User: The site on this DUF306 domain-containing protein from Tenacibaculum poses a mixed chemical problem. Greasy and aromatic side chains line its strands, but charged ones sit among them and in the loops nearby. A binder has to cover the grease without burying a charge that has no partner. The structures and rankings we discuss are all computed, and no assay stands behind any of them.

Target: MRYLILLFTISICFSCKSEPKYPHFLIGKWKRIDEDSTKTTFEVWNDDLSGMGYSLKDKDTIFKETLNITLIKGSPYFQVTGVNQEPTLFDITSLTEKSMVCKNEQNDFPKEISYRMEEGKLKAKVANEDFAIDFVFEKIH

Starting minibinder, our first baseline: MTEREEAERLLREALERLRAKGFSEEQLEEFRRAFIPLFNSPLVPFDPEIFERFYKTFLAKLARRRAAAQ

Structure prediction before any mutation:
């Protein structure tokens, strides 16, 4: 009886997983596969967790932004530059080895950005209380 | 036509579509406030299909409110 209780307690403790500090699962070059053939969208994350999102139409860049995981007073934030007049910071509210959720309630759209790995694909969502846009990326290198 | 000009045209057309369906000017203003951020938002490339999806989503919300008020 006592041995079963102890084993059960130890099993529960081993199921707990510490959060990573940084979203290393994002590292790589990703091509969006859930868009029409008139555009090509990429999201690139470097080893230092700097990155870029951009879209091409007929070889022209029609959208470009700089992405970073930025430390402010020792805490990491998701930073987007090159869209709003000032850099936009999103609080990282959840981070696992395969997922990240970021929030900024002061931004009109999106207020939430999420990433997750599913079956080797990178899935992203940007949303506010009214609307959401989904992205599916495949790693290309 | 620039992407800003096209977005502004799509907004005008959406407002006309909502007005033709009998929604109030207050509801049209609610739509405008929610639509404008999509013109230049972090992580959102310009895409007319996104604007049409937004219109349909918002229309469905307004239509449900109208039905519930009856």
């Amino acid at each position: 009886m006592r041995y079963l209780i102890l084993l059960f307690t130890i099993s529960i403790c081993f199921s707990c997983k510490s959060e990573p500090k940084y979203p290393h699962f994002l590292i790589g070059k990703w091509k969006r596969i859930d868009e029409d053939s008139t555009k090509t969208t990429f999201e690139v994350w470097n080893d230092d967790l700097s990155g870029m999102g951009y879209s091409l139409k007929d070889k022209d860049t029609i959208f470009k932004e700089t992405l970073n995981i930025t430390l402010i007073k020792g805490s990491p934030y998701f930073q987007v530059t090159g869209v709003n007049q000032e850099p936009t910071l999103f609080d990282i509210t959840s981070l696992t080895e395969k997922s990240m959720v970021c929030k900024n309630e002061q931004n009109d759209f999106p207020k939430e950005i999420s990433y997750r790995m599913e079956e080797g694909k990178l899935k992203a969502k940007v949303a506010n209380e009214d609307f959401a846009i989904d992205f599916v990326f495949e790693k290309i290198h | 036509m620039t992407e800003r000009e096209e977005a502004e045209r799509l907004l005008r057309e959406a407002l006309e579509r909502l007005r033709a369906k009998g929604f109030s000017e207050e509801q049209l203003e609610e739509f405008r406030r929610a639509f404008i951020p999509l013109f230049n938002s972090p992580l959102v490339p310009f895409d007319p299909e996104i604007f049409e999806r937004f219109y349909k989503t918002f229309l469905a919300k307004l239509a449900r409110r109208r039905a519930a008020a009856q």

Binder helices 2 and 3 and the loop between them, roughly S41 to D47, face the target. Take the E49A mutant first, at the start of helix 3. What does that swap do?

Advisor: It ranks about level with the baseline, which stays as it was. Binder E49 has no steady contact with the target, and neither does A49. Losing a charge that touches nothing probably costs little. Nearby, binder N40 loses its side-chain H-bond to the backbone of target V83, with no visible penalty.

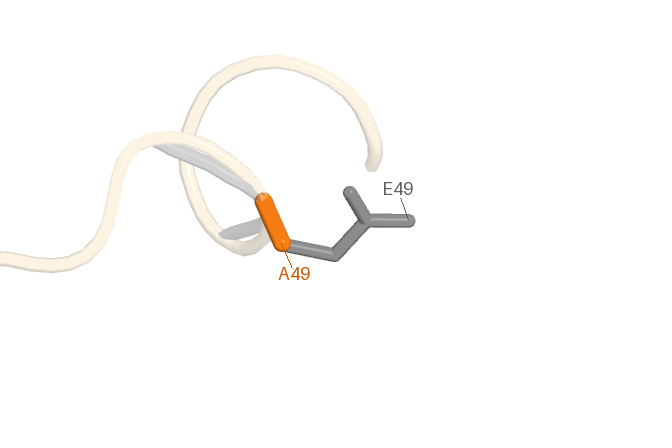
E49A, with the old side chain in gray and the new one in orange; no target residue (blue) is close enough to be drawn. Only one of the repeated predictions is pictured each time, with dashes for its possible hydrogen bonds; the text counts only contacts that most of the models share.

User: Next, a mutant with four swaps: V44I, P45Q and D47E in the loop, and F54Y on helix 3.

Advisor: It ranks far worse, so none of the four is kept. V44 touches target F109 and I133, while I44 keeps only I133. P45 rests on target F63 and F135; Q45 gains an H-bond to S55 but loses F135. E47 keeps the salt bridge to target K39 but comes near E35, a like charge, and Y54 stays on F131 as F54 did. Thinner greasy contact may contribute, but the four swaps can't be separated here.

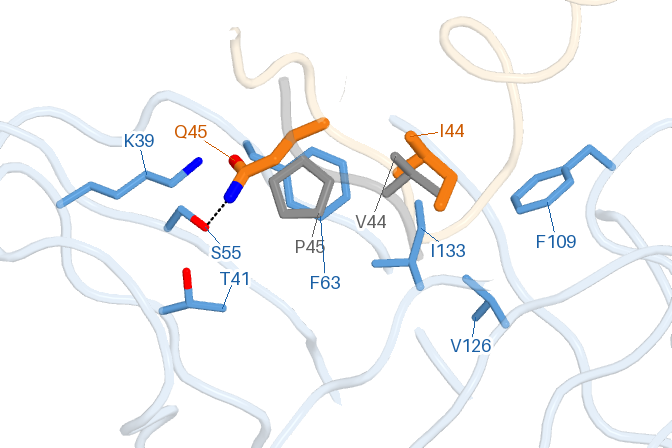
V44I and P45Q, with target residues including S55, F63, F109 and I133.

User: What about S41T, where the loop begins?

Advisor: This mutant ranks worse, and S41 stays. The serine side chain H-bonds to the backbone of target F109 and also touches its ring. Threonine keeps the ring contact but not the H-bond. The extra methyl may fit poorly, though binder P42 also loses V83 and N84, so the cause isn't certain.

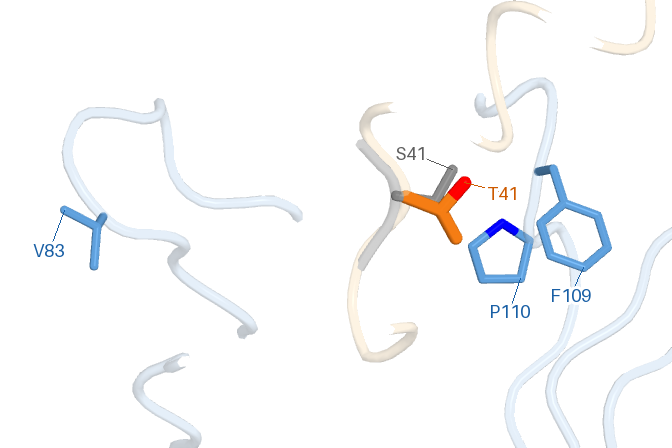
S41T, with target residues V83, F109 and P110.

User: And P37A, on helix 2?

Advisor: It ranks better, so A37 joins the baseline. Both P37 and A37 lie against target D108, so the direct contact hardly changes. Binder L43 gains target V80, while P42 loses V83 and N84. Alanine generally suits a helix better than proline, which may help, but the contacts alone don't explain the gain.

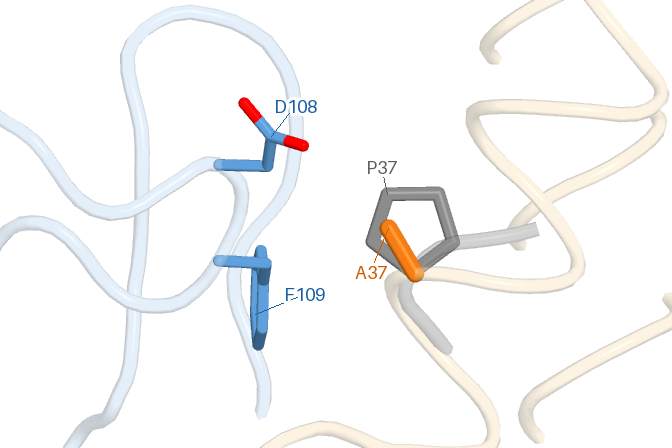
P37A, with target residues D108 and F109.

User: From that baseline, consider A20E on helix 1, L38F on helix 2, and L43P and V44P in the loop, all in one mutant.

Advisor: It ranks far worse, and the baseline holds. The model gives no trustworthy placement for this mutant, so its new contacts can't be read. In the baseline, L38 covers target F109 and F131, V44 covers F109 and I133, and L43 covers V80, I113 and V126 while its backbone H-bonds to E65. Two new prolines may disturb the loop, but nothing here isolates them.

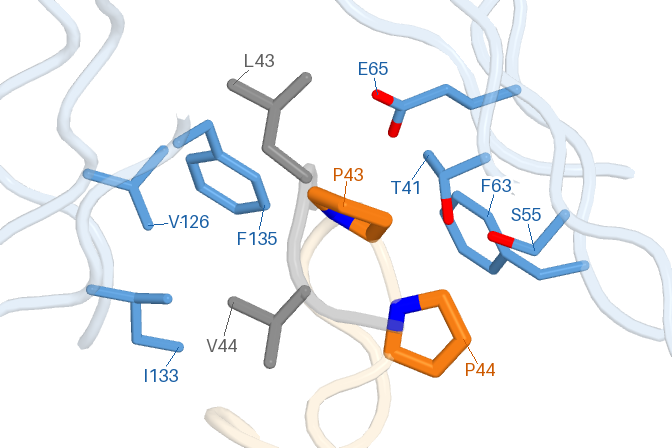
L43P and V44P, with target residues including F63, E65, V126 and I133.

User: Another foursome: L38F again, with L43M, V44P and P45T.

Advisor: This one also ranks far worse and is dropped. F38 keeps F109 and F131 and adds I133, so that contact isn't lost. M43 keeps its backbone H-bond to target E65 but gives up V80 and I113. P44 moves from F109 and I133 to F63, and T45 trades F63 for I133. The greasy contacts are reshuffled, which may be the trouble, but no single swap can be blamed.

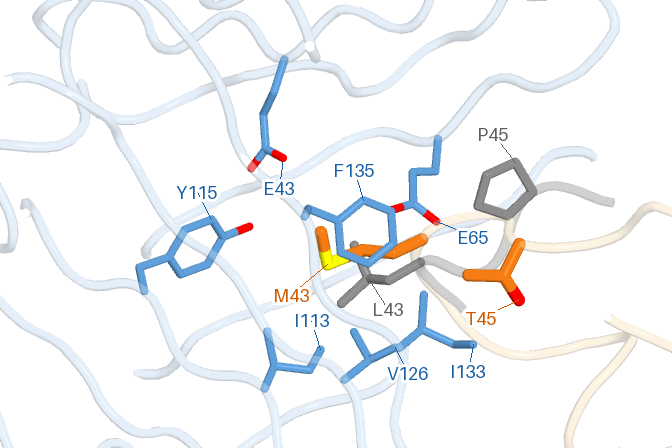
L43M and P45T, with target residues including E65, I113, V126 and F135.

User: Then take L43M by itself.

Advisor: Alone, it ranks about the same, and L43 stays. Methionine keeps the backbone H-bond to target E65 and the contacts with V80, I113 and V126, and adds F78. One flexible greasy side chain seems to stand in for another. That also suggests L43M wasn't the main fault in the previous mutant.

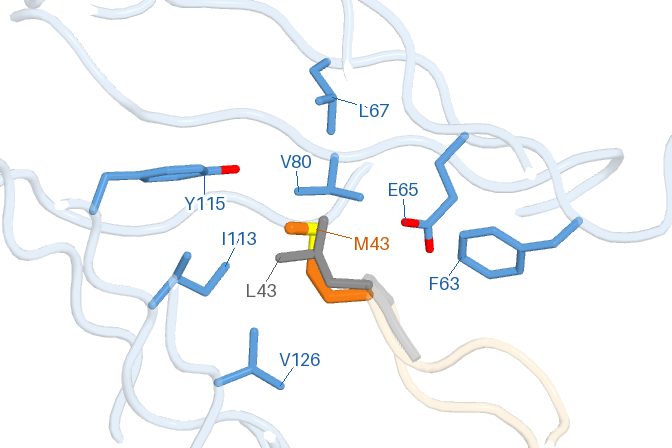
L43M, with target residues including E65, V80, I113 and V126.

User: Now R53V, on helix 3.

Advisor: This single swap ranks far worse, so R53 stays. Both side chains touch target F131, and the only listed loss is binder P45's contact with F135. Valine is shorter and carries no charge, which may matter, but the contacts don't account for so large a drop.

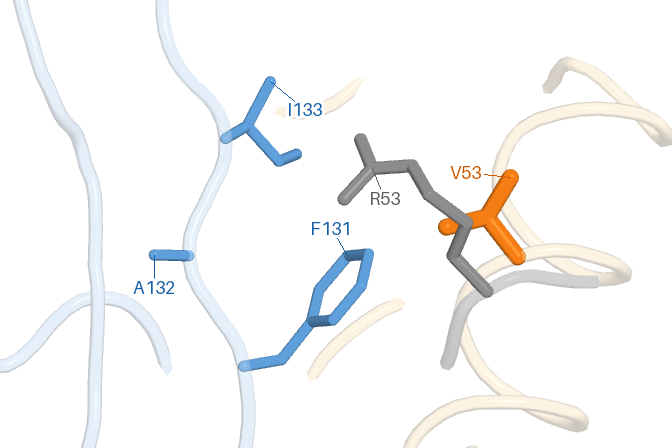
R53V, with target residues F131, A132 and I133.

User: What about P42R, L43N and P45I in the loop, together with I50F on helix 3?

Advisor: The mutant ranks far worse, and the baseline is unchanged. Its placement is again too uncertain to read contacts from. What it replaces is clear: P42 sits against target V80, F90 and P110, L43 and P45 cover more of the greasy strands, and I50 rests on F131 and I133. Putting a charged and a polar side chain where grease was may hurt, though the four swaps came together.

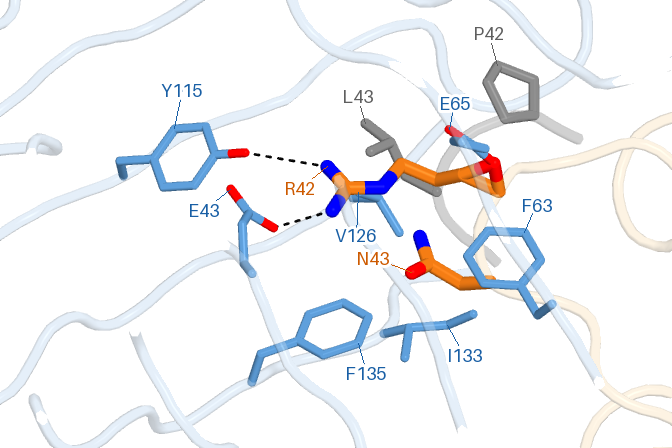
P42R and L43N, with target residues including F63, E65, V126 and I133.

User: Try V44A alone.

Advisor: It ranks level with the baseline, and V44 is kept. A44 only grazes target F63, F109 and I133, where V44 had firm contact with the last two. Elsewhere, L43 gains F78 and the R53 side chain gains an H-bond to the backbone of A132. Those gains may offset the smaller side chain.

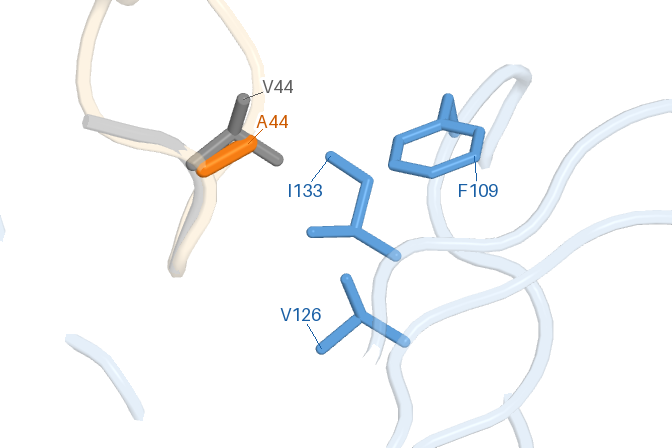
V44A, with target residues F109, V126 and I133.

User: Next come E3V on helix 1, P42I and P45V in the loop, and F54Y on helix 3.

Advisor: Together they rank far worse, and none is carried forward. V3 loses E3's contact with target I62, I42 loses P110, and V45 keeps F63 but loses F135. S41 also loses its H-bond to the F109 backbone, while Y54 stays on F131. The loop has lost greasy cover, a possible reason, but the blame can't be divided among the swaps.

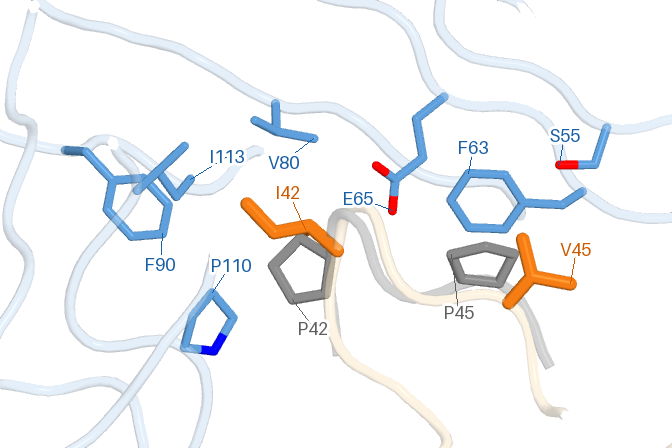
P42I and P45V, with target residues including F63, V80, F90 and P110.

User: Back to position 43, with L43K.

Advisor: It ranks better, and K43 enters the baseline. Leucine offered the target only grease, plus its backbone H-bond to E65. Lysine keeps that bond, forms salt bridges with target E43 and E65, and H-bonds to Y115. It gives up V80 and I113 but still touches V126. Its positive charge probably pays by answering two acids that leucine left without a partner. The gain comes even though S41 loses its H-bond to F109.

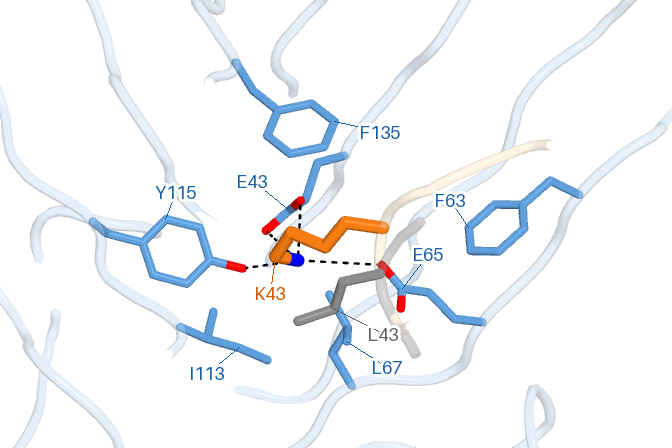
L43K, with target residues including E43, E65, I113 and Y115.

User: With K43 in place, consider Q27D and F31Y on helix 2, P45T in the loop and K56E on helix 3.

Advisor: The mutant ranks better, so all four swaps join the baseline. Only position 45 has steady contact with the target, before or after. P45 touches S55 and F63; T45 keeps F63 and gains an H-bond to K39. That polar partner may help, but the other three swaps came along too, so the credit stays shared.

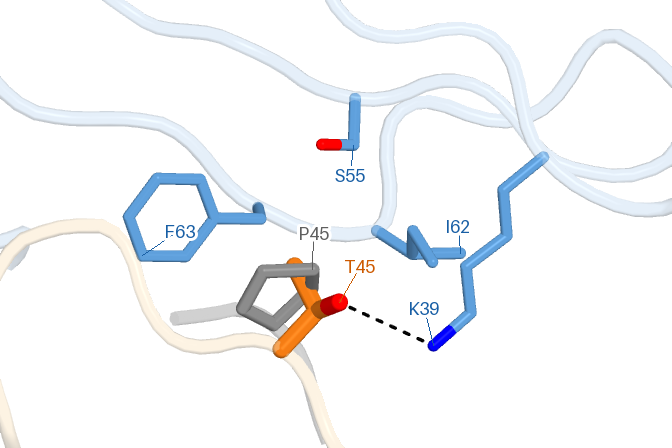
P45T, with target residues K39, S55, I62 and F63.

User: From there, P42N, K43P and V44D change the loop, and F54L changes helix 3.

Advisor: This mutant ranks worse, and the baseline stands. The binder settles in a shifted position. P43 has neither the salt bridges to target E43 and E65 nor the backbone H-bond to E65, and touches Q85 instead. N42 and D44 find new polar partners, K64 and N84, while L54 remains on F131. Losing the lysine's charge pairing is a likely factor, though not an isolated one.

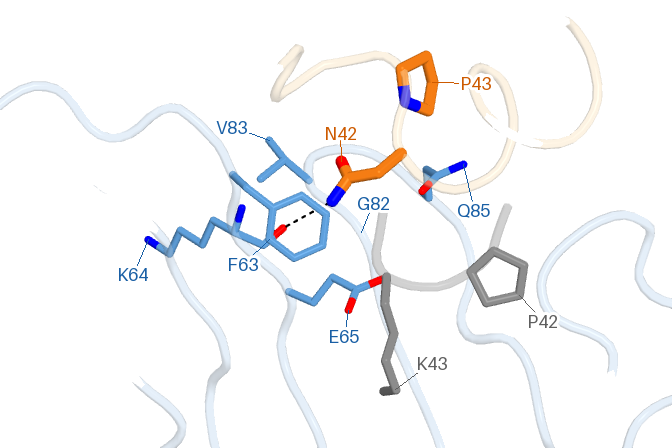
P42N and K43P, the old binder laid onto the new pose, with target residues including F63, K64, E65 and Q85.

User: And P42V alone?

Advisor: It ranks worse, and P42 stays. V42 keeps target V80, F90 and P110 but loses I113. Next door, K43 gains I113 but drops Y115 and F135. Valine is greasy too, so the type of side chain isn't the whole story; proline's rigidity may help hold this loop in shape.

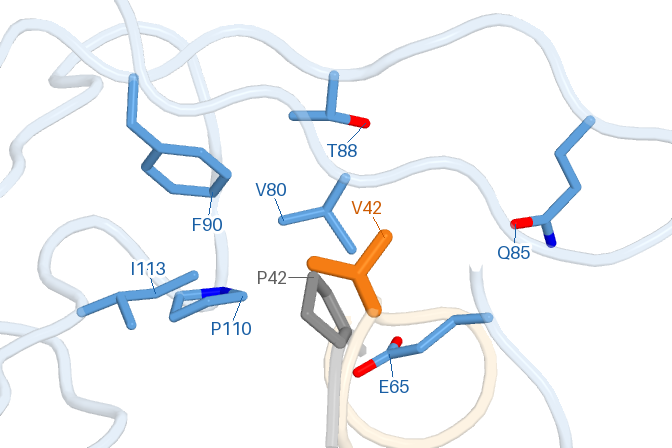
P42V, with target residues including V80, F90, P110 and I113.

User: Position 37 again: A37H, on helix 2.

Advisor: Histidine ranks worse than alanine here, so A37 stays. A37 only grazes target D108 and F109, while H37 presses on both and H-bonds to the F109 backbone. Yet P42 loses I113 and T45 loses its H-bond to K39. The bulkier side chain may disturb the loop, but the contacts don't settle it.

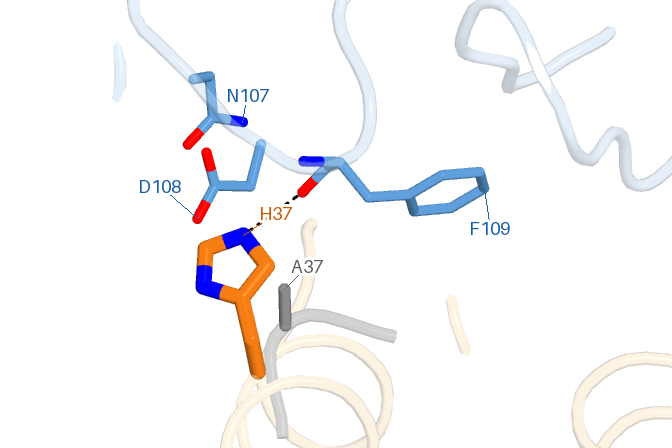
A37H, with target residues N107, D108 and F109.

User: F54Y has appeared only in groups so far. What does it do alone on helix 3?

Advisor: It ranks about the same, and F54 stays. Both rings rest on target F131, so the added hydroxyl seems neither to help nor to hurt. It also makes F54Y a less likely culprit in the two earlier groups, although those used older baselines.

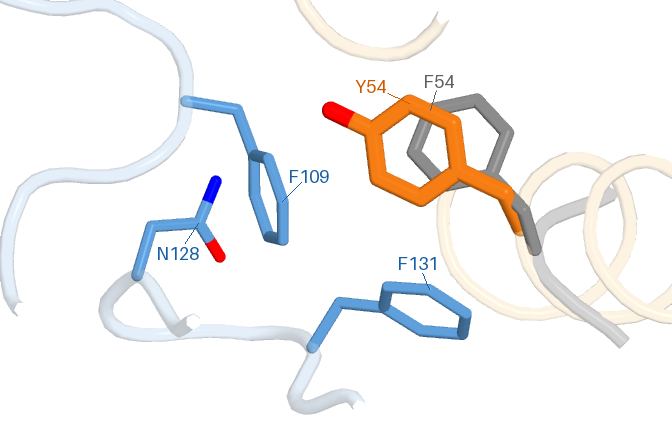
F54Y, with target residues F109, N128 and F131.

User: Now E3L on helix 1, with K43Q, V44I and F46L in the loop.

Advisor: The mutant ranks far worse, and all four swaps are dropped. Q43 keeps an H-bond to target E43 and the backbone H-bond to E65, but it has no charge for salt bridges and loses Y115 and V126. L46 loses F46's backbone H-bond to K39, L3 no longer grazes K39, and I44 stays on I133. The missing positive charge probably matters, but the other swaps may share the cost.

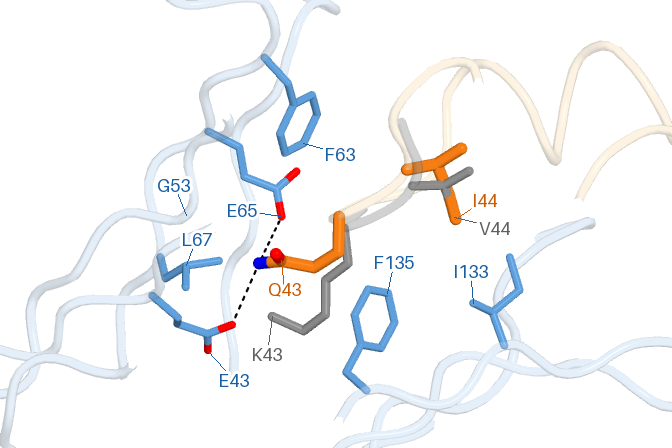
K43Q and V44I, with target residues including E43, E65, I133 and F135.

User: And I50L, on helix 3?

Advisor: It ranks level with the baseline, and I50 remains. Both side chains touch target F131 and I133. They are equally greasy and nearly the same size, which probably explains the tie.

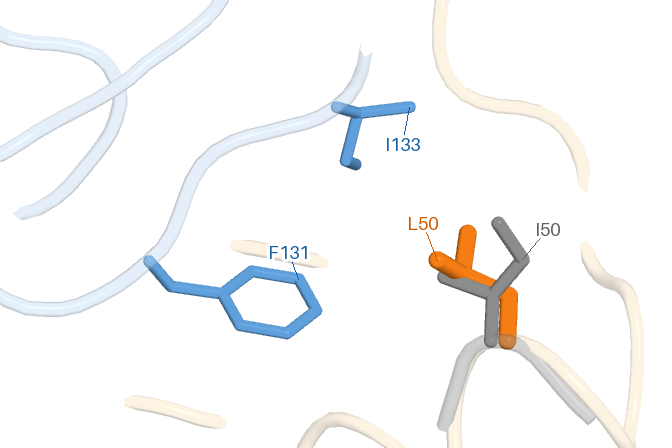
I50L, with target residues F131 and I133.

User: Which design comes out on top overall?

Advisor: The one that took in Q27D, F31Y, P45T and K56E, on top of P37A and L43K. It is predicted to rank far better than the starting design, and its modelled interface is confident.

Best design: MTEREEAERLLREALERLRAKGFSEEDLEEYRRAFIALFNSPKVTFDPEIFERFYETFLAKLARRRAAAQ

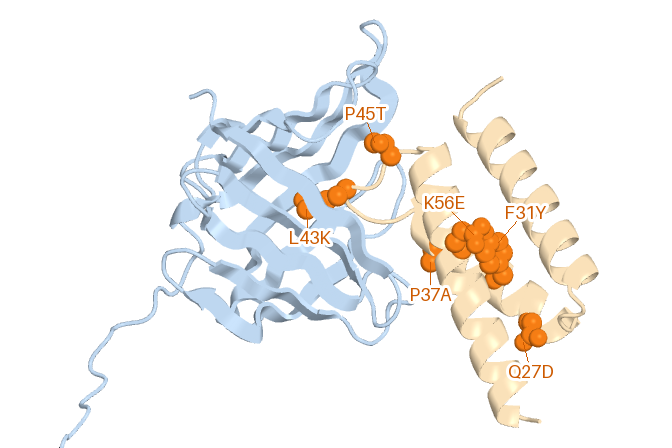
The whole final complex, target in pale blue and binder in pale orange, with side chains that differ from the start as orange spheres.

User: So what does this target want from a binder?

Advisor: The predictions favor a greasy surface with a few well-placed charges. Position 43 stands out: a greasy side chain is tolerated, but lysine does better, facing target E43 and E65. Asparagine, glutamine and proline there appear only in mutants that rank worse, always beside other swaps.

Next to it, keep P42. Valine alone ranks worse, and isoleucine, arginine and asparagine all sit in losing groups. Position 44 needs only a small greasy side chain, since alanine matches valine. At 45, threonine can reach K39 while touching F63, but it appears in both a winning and a losing group, so its own value is open. F46 is worth keeping for its backbone H-bond to K39, though its one replacement came in a group.

On the helices, L38, I50 and F54 cover F131, with L38 also on F109 and I50 on I133. Leucine serves as well at 50, and tyrosine at 54. Phenylalanine at 38 or 50 appears only in losing groups, so it is a doubtful choice. R53 should stay, even though the contacts don't show why valine costs so much. K61 pairs with target D130 and was never varied.

Small side chains suit the edge of the site: serine over threonine at 41, and alanine over proline or histidine at 37. Above all, avoid judging a swap by its contact count. H37 gains contacts and still ranks worse, while K43 gives up some greasy ones and ranks better.